Mutational analysis of a minibinder against a pyruvate kinase C-terminal domain

The target is a pyruvate kinase C-terminal domain-containing protein from Apatococcus.

Target sequence: MFAYHATTMANTVKSCLLVFSRKGNMPALMSHYRPDFPIYTFTEDVHVQRRMAMYHGVTALQIDFKPDAESTFDAAIEELKARGFLRGGQLVAIVQSGRDPIWRAASTHAIQVKRVPDDPVVQSSIDD

Starting binder sequence: HKSEELIDLEEMEEELKEMLEELPKMDPNSPFVRRLRKFLEKVLEAVRKRKEEVKEMDEEENQ

Predicted complex (target, then binder):
């Protein structure tokens, strides 16, 4: 509960950490050190998601990992935008974490920094 | 024959080392990248400390 409010109030921070983890060990450890940026954890297992919700500063979401890492990252970013946790232009660090690498493609790194895409403005302006 | 916790900690250490190796390839002038590096260094130190504690407990059990 409080993690969502603290994260929303920290939306003025232009960066956050997205962690994709099967077991949740890395995000749990990271939460103990209370970074200067929000931590969003994504896991396929609802039991892991529920356990992660107990850690201060962690927002945990259940999501299905797609075979393509970039598609999964994009879906996770759009989900956070829809919830109001991210805005276009923000930097995010994406971390793949777990016992086995989730995606093993040669171009997939353990960490990436991406800029959140700006939202299309045209549709909202037209509806008015 | 290592404990499951030690195996997990070794995996986390390797992941953190890889992340820290990749950070200089990103925009080093970004304040976010600098904060992330500092944070990951703290987490890596914590993992290494916990690994030492777990190894000491395993050694005591074997005595």

All structures and binding outcomes described here are predictions from modeled complexes, not measurements.

The first step introduces E18Y+L40Q, and the modeled interface is plausibly less stable than that of the reference, the best design so far. Binder E18, on the first helix, only grazes target A110, while L40, on the second, lies lightly against target M30 and I111. The variant cannot be placed reliably, so its contacts are unknown. A polar glutamine may suit those nonpolar neighbors poorly, but the tyrosine could also be responsible. Neither mutation is kept.

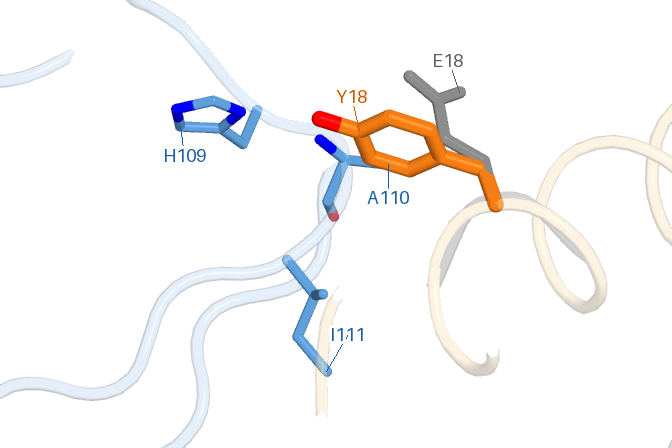
E18Y overlaid on the reference pose near target H109, A110 and I111, with the old side chain gray, the new one orange and target residues blue. Only one of the repeated predictions is pictured each time, with dashes for its possible hydrogen bonds; some don't hold up in repeat predictions, and the text doesn't count them.

The D8N+E11M+E15R+E18L variant looks like a far worse binder than the reference in the predictions. In the reference, binder D8 forms salt bridges with target K23 and R99, E11 rests on R99, and E15 hydrogen-bonds to target S97 and the backbone of G98. The variant has no dependable pose and is discarded. Removing four acids and adding an arginine probably spoils the charge match with this basic region.

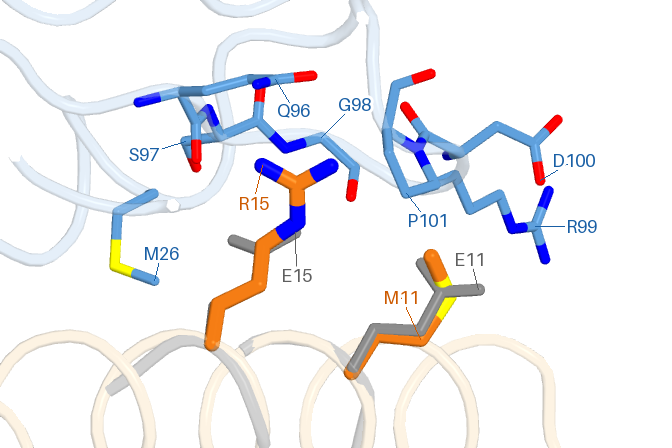
E15R and E11M overlaid on the reference pose beside target S97, G98 and R99.

For E11R+E15I+E22D+L23R, the prediction is much weaker binding. Binder E22 ordinarily hydrogen-bonds to target H109 and the backbone of I111, a residue that binder L23 just reaches. No reliable pose emerges, but arginine at position 11 could repel target R99, and isoleucine cannot make the side-chain hydrogen bonds of E15. The four effects cannot be separated, and the reference stands.

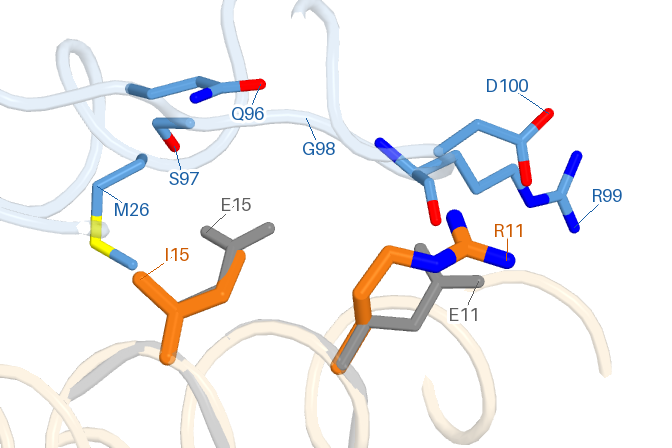
E15I and E11R overlaid on the reference pose near target S97, G98 and R99.

With L16F+F32M, predicted affinity declines from the reference. Binder L16 lies against target M26, and binder F32 covers a largely hydrophobic patch formed by target S15, C16, F37, L91, V92 and A93. The variant's placement is uncertain. Flexible methionine may cover that patch less well than a flat ring, or phenylalanine may be too bulky at position 16. Both are dropped.

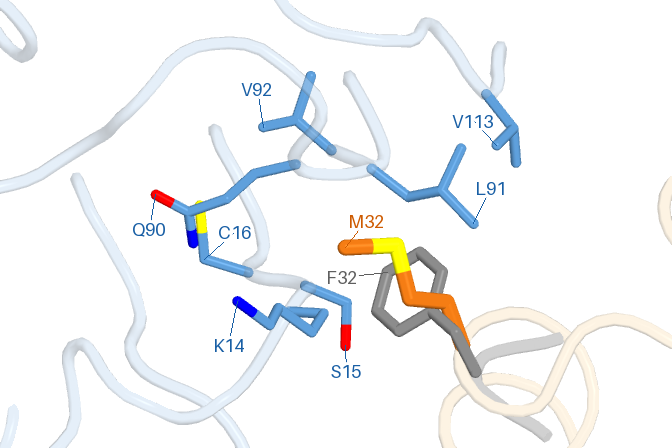
F32M overlaid on the reference pose near target S15, C16, L91 and V92.

After E60I, the modeled interface is plausibly far more stable. Position 60 lies near the binder's C-terminus and makes no sustained contact with the target as either residue. Elsewhere, binder V43 loses its packing against target M30. The contacts do not explain the gain, and any effect through the binder's own structure is conjecture. E60I is carried forward in the new reference.

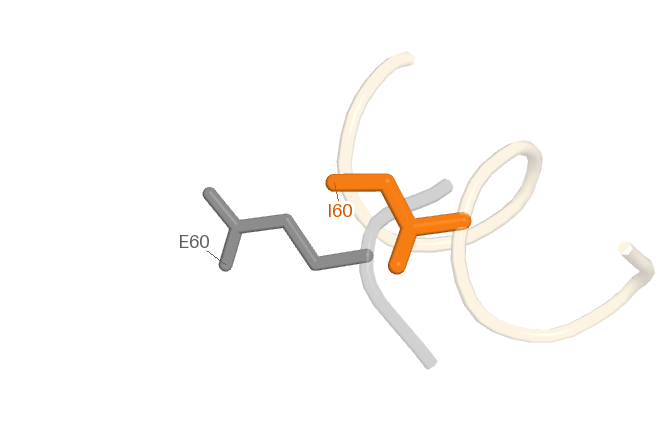
E60I, with no target residue close enough to be drawn.

The D8E+E11D variant is predicted to be a much poorer binder than this reference. There, binder D8 pairs with target R99, while E11 lies along G98 and R99 and hydrogen-bonds to the R99 backbone. The mutations preserve charge but lengthen one side chain and shorten the other, and the model finds no convincing pose. This suggests that carboxylate position matters as well as charge at one or both sites. The pair is rejected.

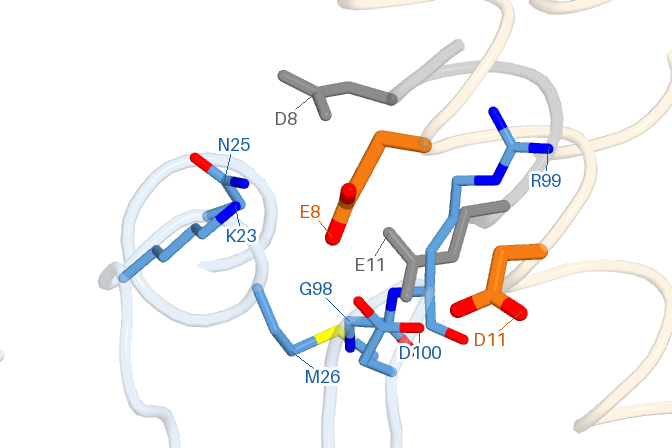
E11D and D8E near target K23, N25, G98 and R99.

In brief, E15Y+L36Y likely binds far less well, according to the model. Binder E15 anchors the first helix to target S97 and G98, and L36 sits against target F37 and I111. Without a trustworthy pose, the cause must be inferred: one tyrosine replaces a hydrogen-bonding carboxylate, and the other brings bulk and a hydroxyl into a nonpolar site. Neither is retained.

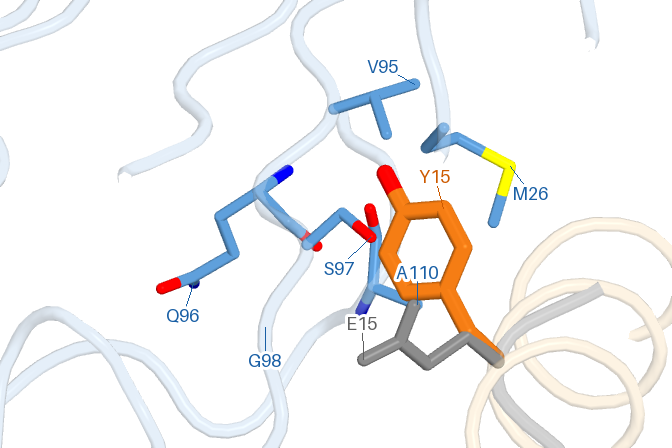
E15Y overlaid on the reference pose near target V95, S97 and G98.

For E4W+E22N+M26V+F32M, computed affinity falls far below the reference. Binder E4 has only a glancing contact with target R99, whereas E22 hydrogen-bonds to the backbone of target A110 and I111, and binder M26 extends across target I111, Q112 and V113. The variant does not settle into a reliable pose and is set aside. Valine may lack methionine's reach, and the F32 ring is again missing, but no single cause is isolated.

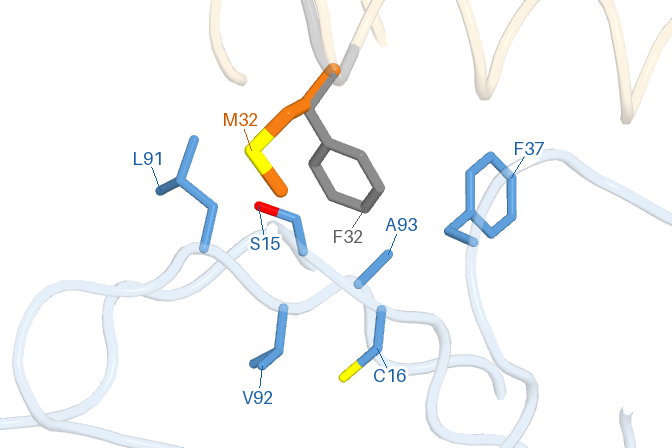
F32M overlaid on the reference pose among target F37, L91, V92 and A93.

The interface after E11Y+E15H is plausibly much less stable in the model. Both binder glutamates hydrogen-bond to the target loop that follows S97, and the variant with rings in their place cannot be positioned with confidence. As with the earlier replacements of E15, a carboxylate seems hard to substitute here, although that position is never changed alone. The reference is unchanged.

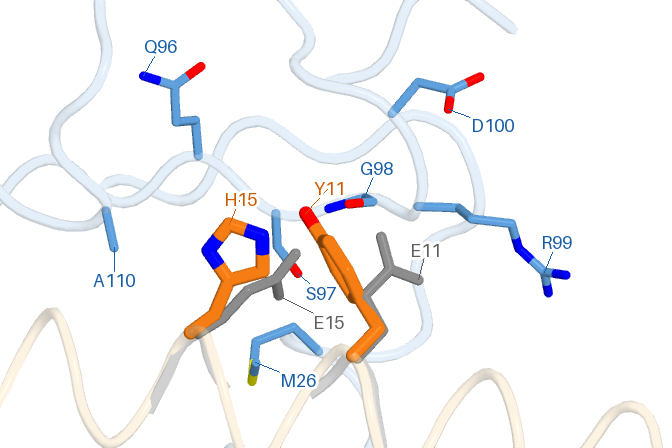
E15H and E11Y overlaid on the reference pose beside target S97, G98 and R99.

The M12N variant looks, by prediction, like a far weaker binder than the reference. Binder M12 rests against N25 and M26 on a target helix. Asparagine is shorter and polar, and it probably cannot supply the same nonpolar cover, although no dependable pose is available to confirm this. Since the mutation is made alone, the loss belongs to this position, and methionine stays.

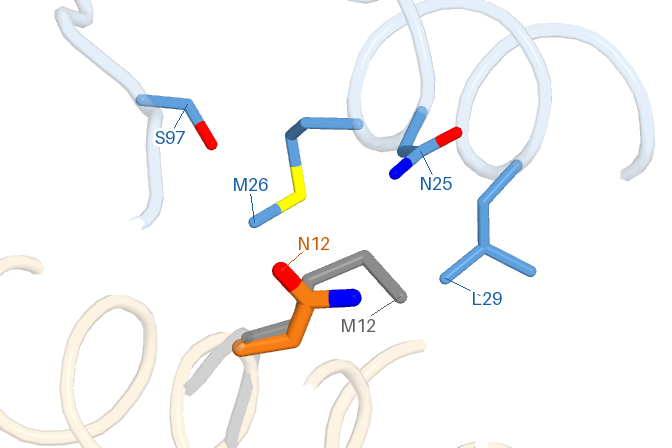
M12N overlaid on the reference pose near target N25, M26 and L29.

For L36E, the expectation is much worse binding. The binder's leucine lies against target F37 and I111, and the variant yields no credible pose. Glutamate would have to shed water to enter this hydrophobic site, where neither residue offers a compensating charge. A preference for a nonpolar side chain would also fit the earlier result with tyrosine. Leucine is retained.

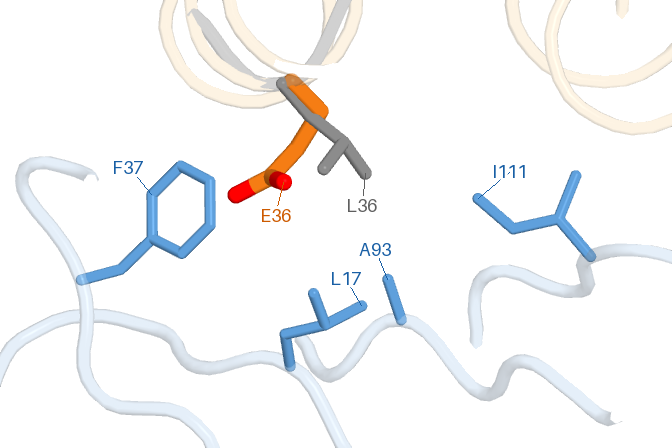
L36E overlaid on the reference pose near target L17, F37, A93 and I111.

With F32L, predicted affinity is lower than that of the reference. The leucine keeps contact with target S15 and L91 and gains V113, but loses F37, V92 and A93. Nearby, binder L36 exchanges target I111 for A93. Hydrophobicity alone thus seems insufficient, and the broad phenyl ring probably spans the patch better, in keeping with the methionine variants. F32 stays.

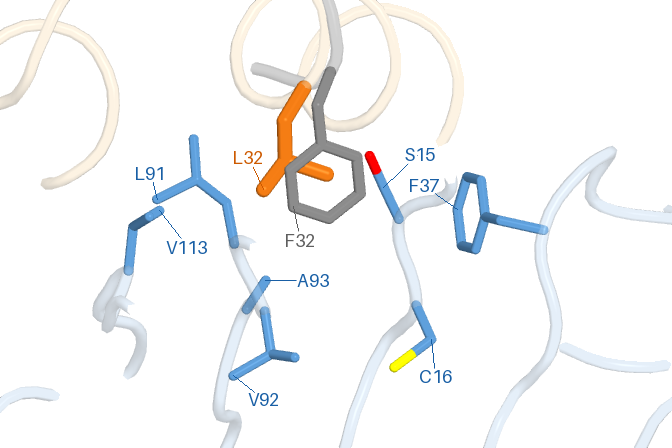
F32L among target S15, F37, L91, A93 and V113.

After M19L+F32Q, the modeled interface is plausibly far less stable. In the reference, binder M19 occupies a nonpolar site formed by target V95, A110 and I111. The variant's binding mode is unresolved. Glutamine gives up both the ring and the hydrophobicity of F32, making it a reasonable suspect, but the leucine's contribution is unknown. Both mutations are discarded.

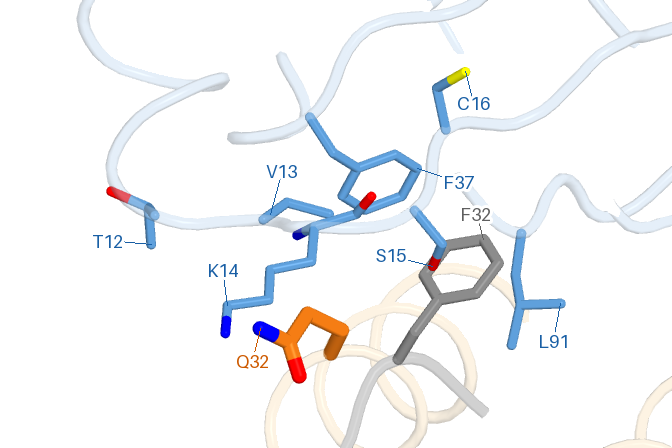
F32Q near target S15, C16, F37 and L91.

The M19I+V47A variant looks like a better binder than the reference in the model. Binder I19 keeps the contacts with target V95, A110 and I111, and A47, like the valine before it, only brushes target L29. Binder E22 now packs against target A110, binder F39 reaches target I39, and binder L36 trades target I111 for L17. The less flexible isoleucine may help seat the helices, but the credit cannot be divided between the mutations. Both enter the reference.

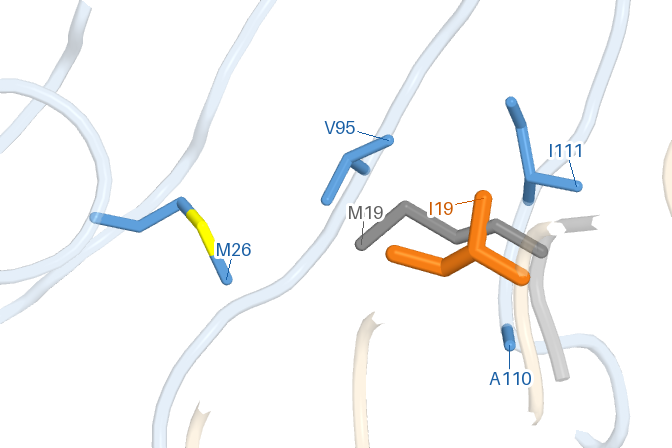
M19I beside target M26, V95, A110 and I111.

For A46G, the model points to much weaker binding. The methyl group of binder A46 lies against the ring of target Y33, and the variant has no well-defined pose. Glycine removes that methyl and generally makes a helix less stable. Either effect might matter in this particular sequence, though neither is demonstrated. The reference remains as it is.

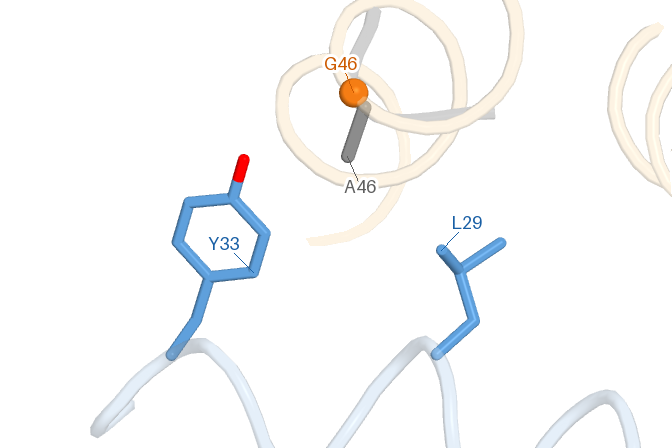
A46G overlaid on the reference pose near target L29 and Y33.

With E5R+E22D+A46G+M57E, predicted affinity improves on the reference. Binder positions 5 and 57 have no lasting target contact before or after. D22 keeps the packing against target H109 and the hydrogen bond to the A110 backbone, but no longer packs against A110. G46 hardly reaches target Y33, which loses binder K42 and gains binder V43. These contacts do not account for the improvement. They show that the A46 contact is dispensable here, so the cost of glycine evidently depends on the surrounding sequence. All four mutations are carried forward.

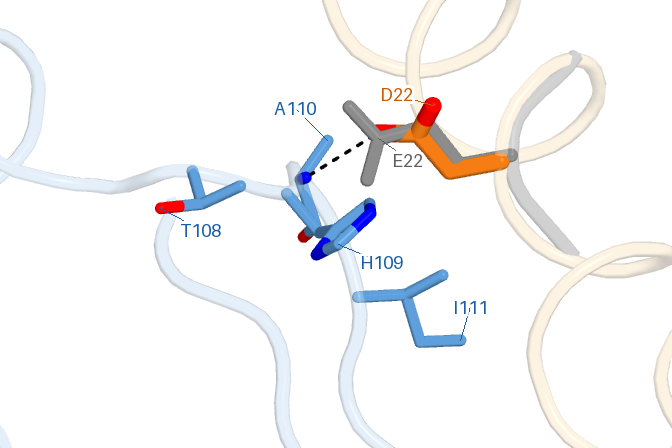
E22D near target T108, H109, A110 and I111.

The interface after K49R is plausibly about as stable as before in the model. Binder K49 makes no persistent target contact, and arginine only skims target Y33. The charge is conserved and the added contact is marginal, which is consistent with the neutral result. The mutation is not adopted.

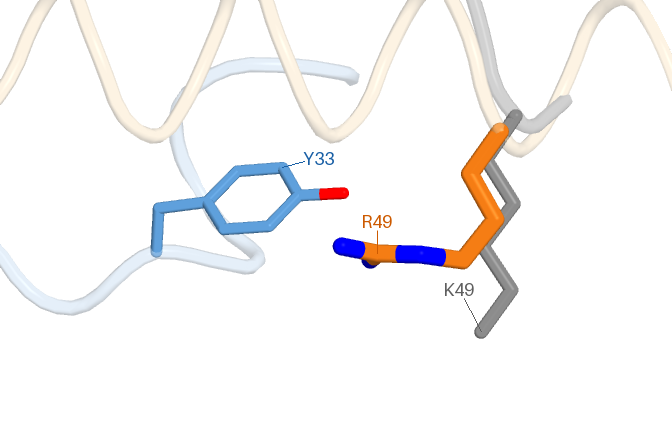
K49R near target Y33.

The best design overall therefore carries E5R+M19I+E22D+A46G+V47A+M57E+E60I. It has a confidently modeled interface and is predicted to bind far better than the starting design.

Final binder sequence: HKSERLIDLEEMEEELKEILEDLPKMDPNSPFVRRLRKFLEKVLEGARKRKEEVKEEDEIENQ

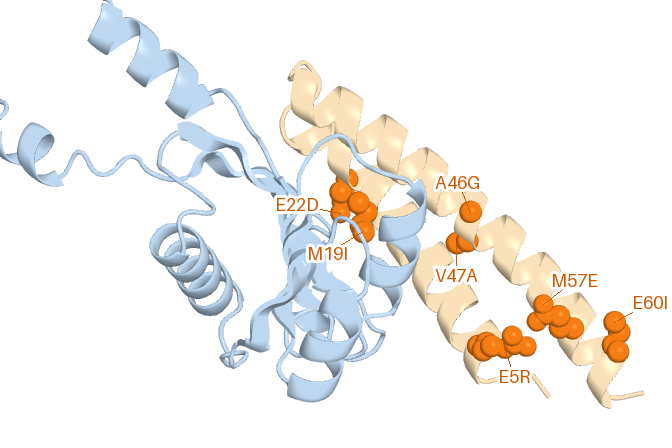
The final complex, with the target pale blue, the binder pale orange and side chains that differ from the start as orange spheres.

The predictions favor a binder that covers the target's hydrophobic surface with well-fitted nonpolar side chains. Single mutations support phenylalanine at position 32, against target F37, L91 and A93; leucine at 36, against target L17 and F37; and methionine at 12, against target N25, M26 and L29. The final model also places binder I19, L23 and M26 around target I111, binder L16 on target M26, and binder F39 and V43 against target M30 and Y33, although these positions are not tested individually.

At the polar margins, the predictions favor acids of suitable length. In the final model, binder D8 pairs with target K23, E11 lies against R99, E15 hydrogen-bonds to S97 and G98, E18 pairs with R104, and D22 bonds to the A110 backbone. Binder R35 supplies the opposite charge to target D36. The evidence for these preferences comes from combined mutations and modeled contacts, so it is less specific.

The changes that the predictions disfavor are replacing the acids at 8, 11 and 15, putting polar or charged groups at 12 or 36, and giving up the ring at 32. Glycine at 46 is tolerated only alongside other mutations. Positions away from the interface also merit attention, since isoleucine at 60 gives a large predicted gain without any steady contact with the target.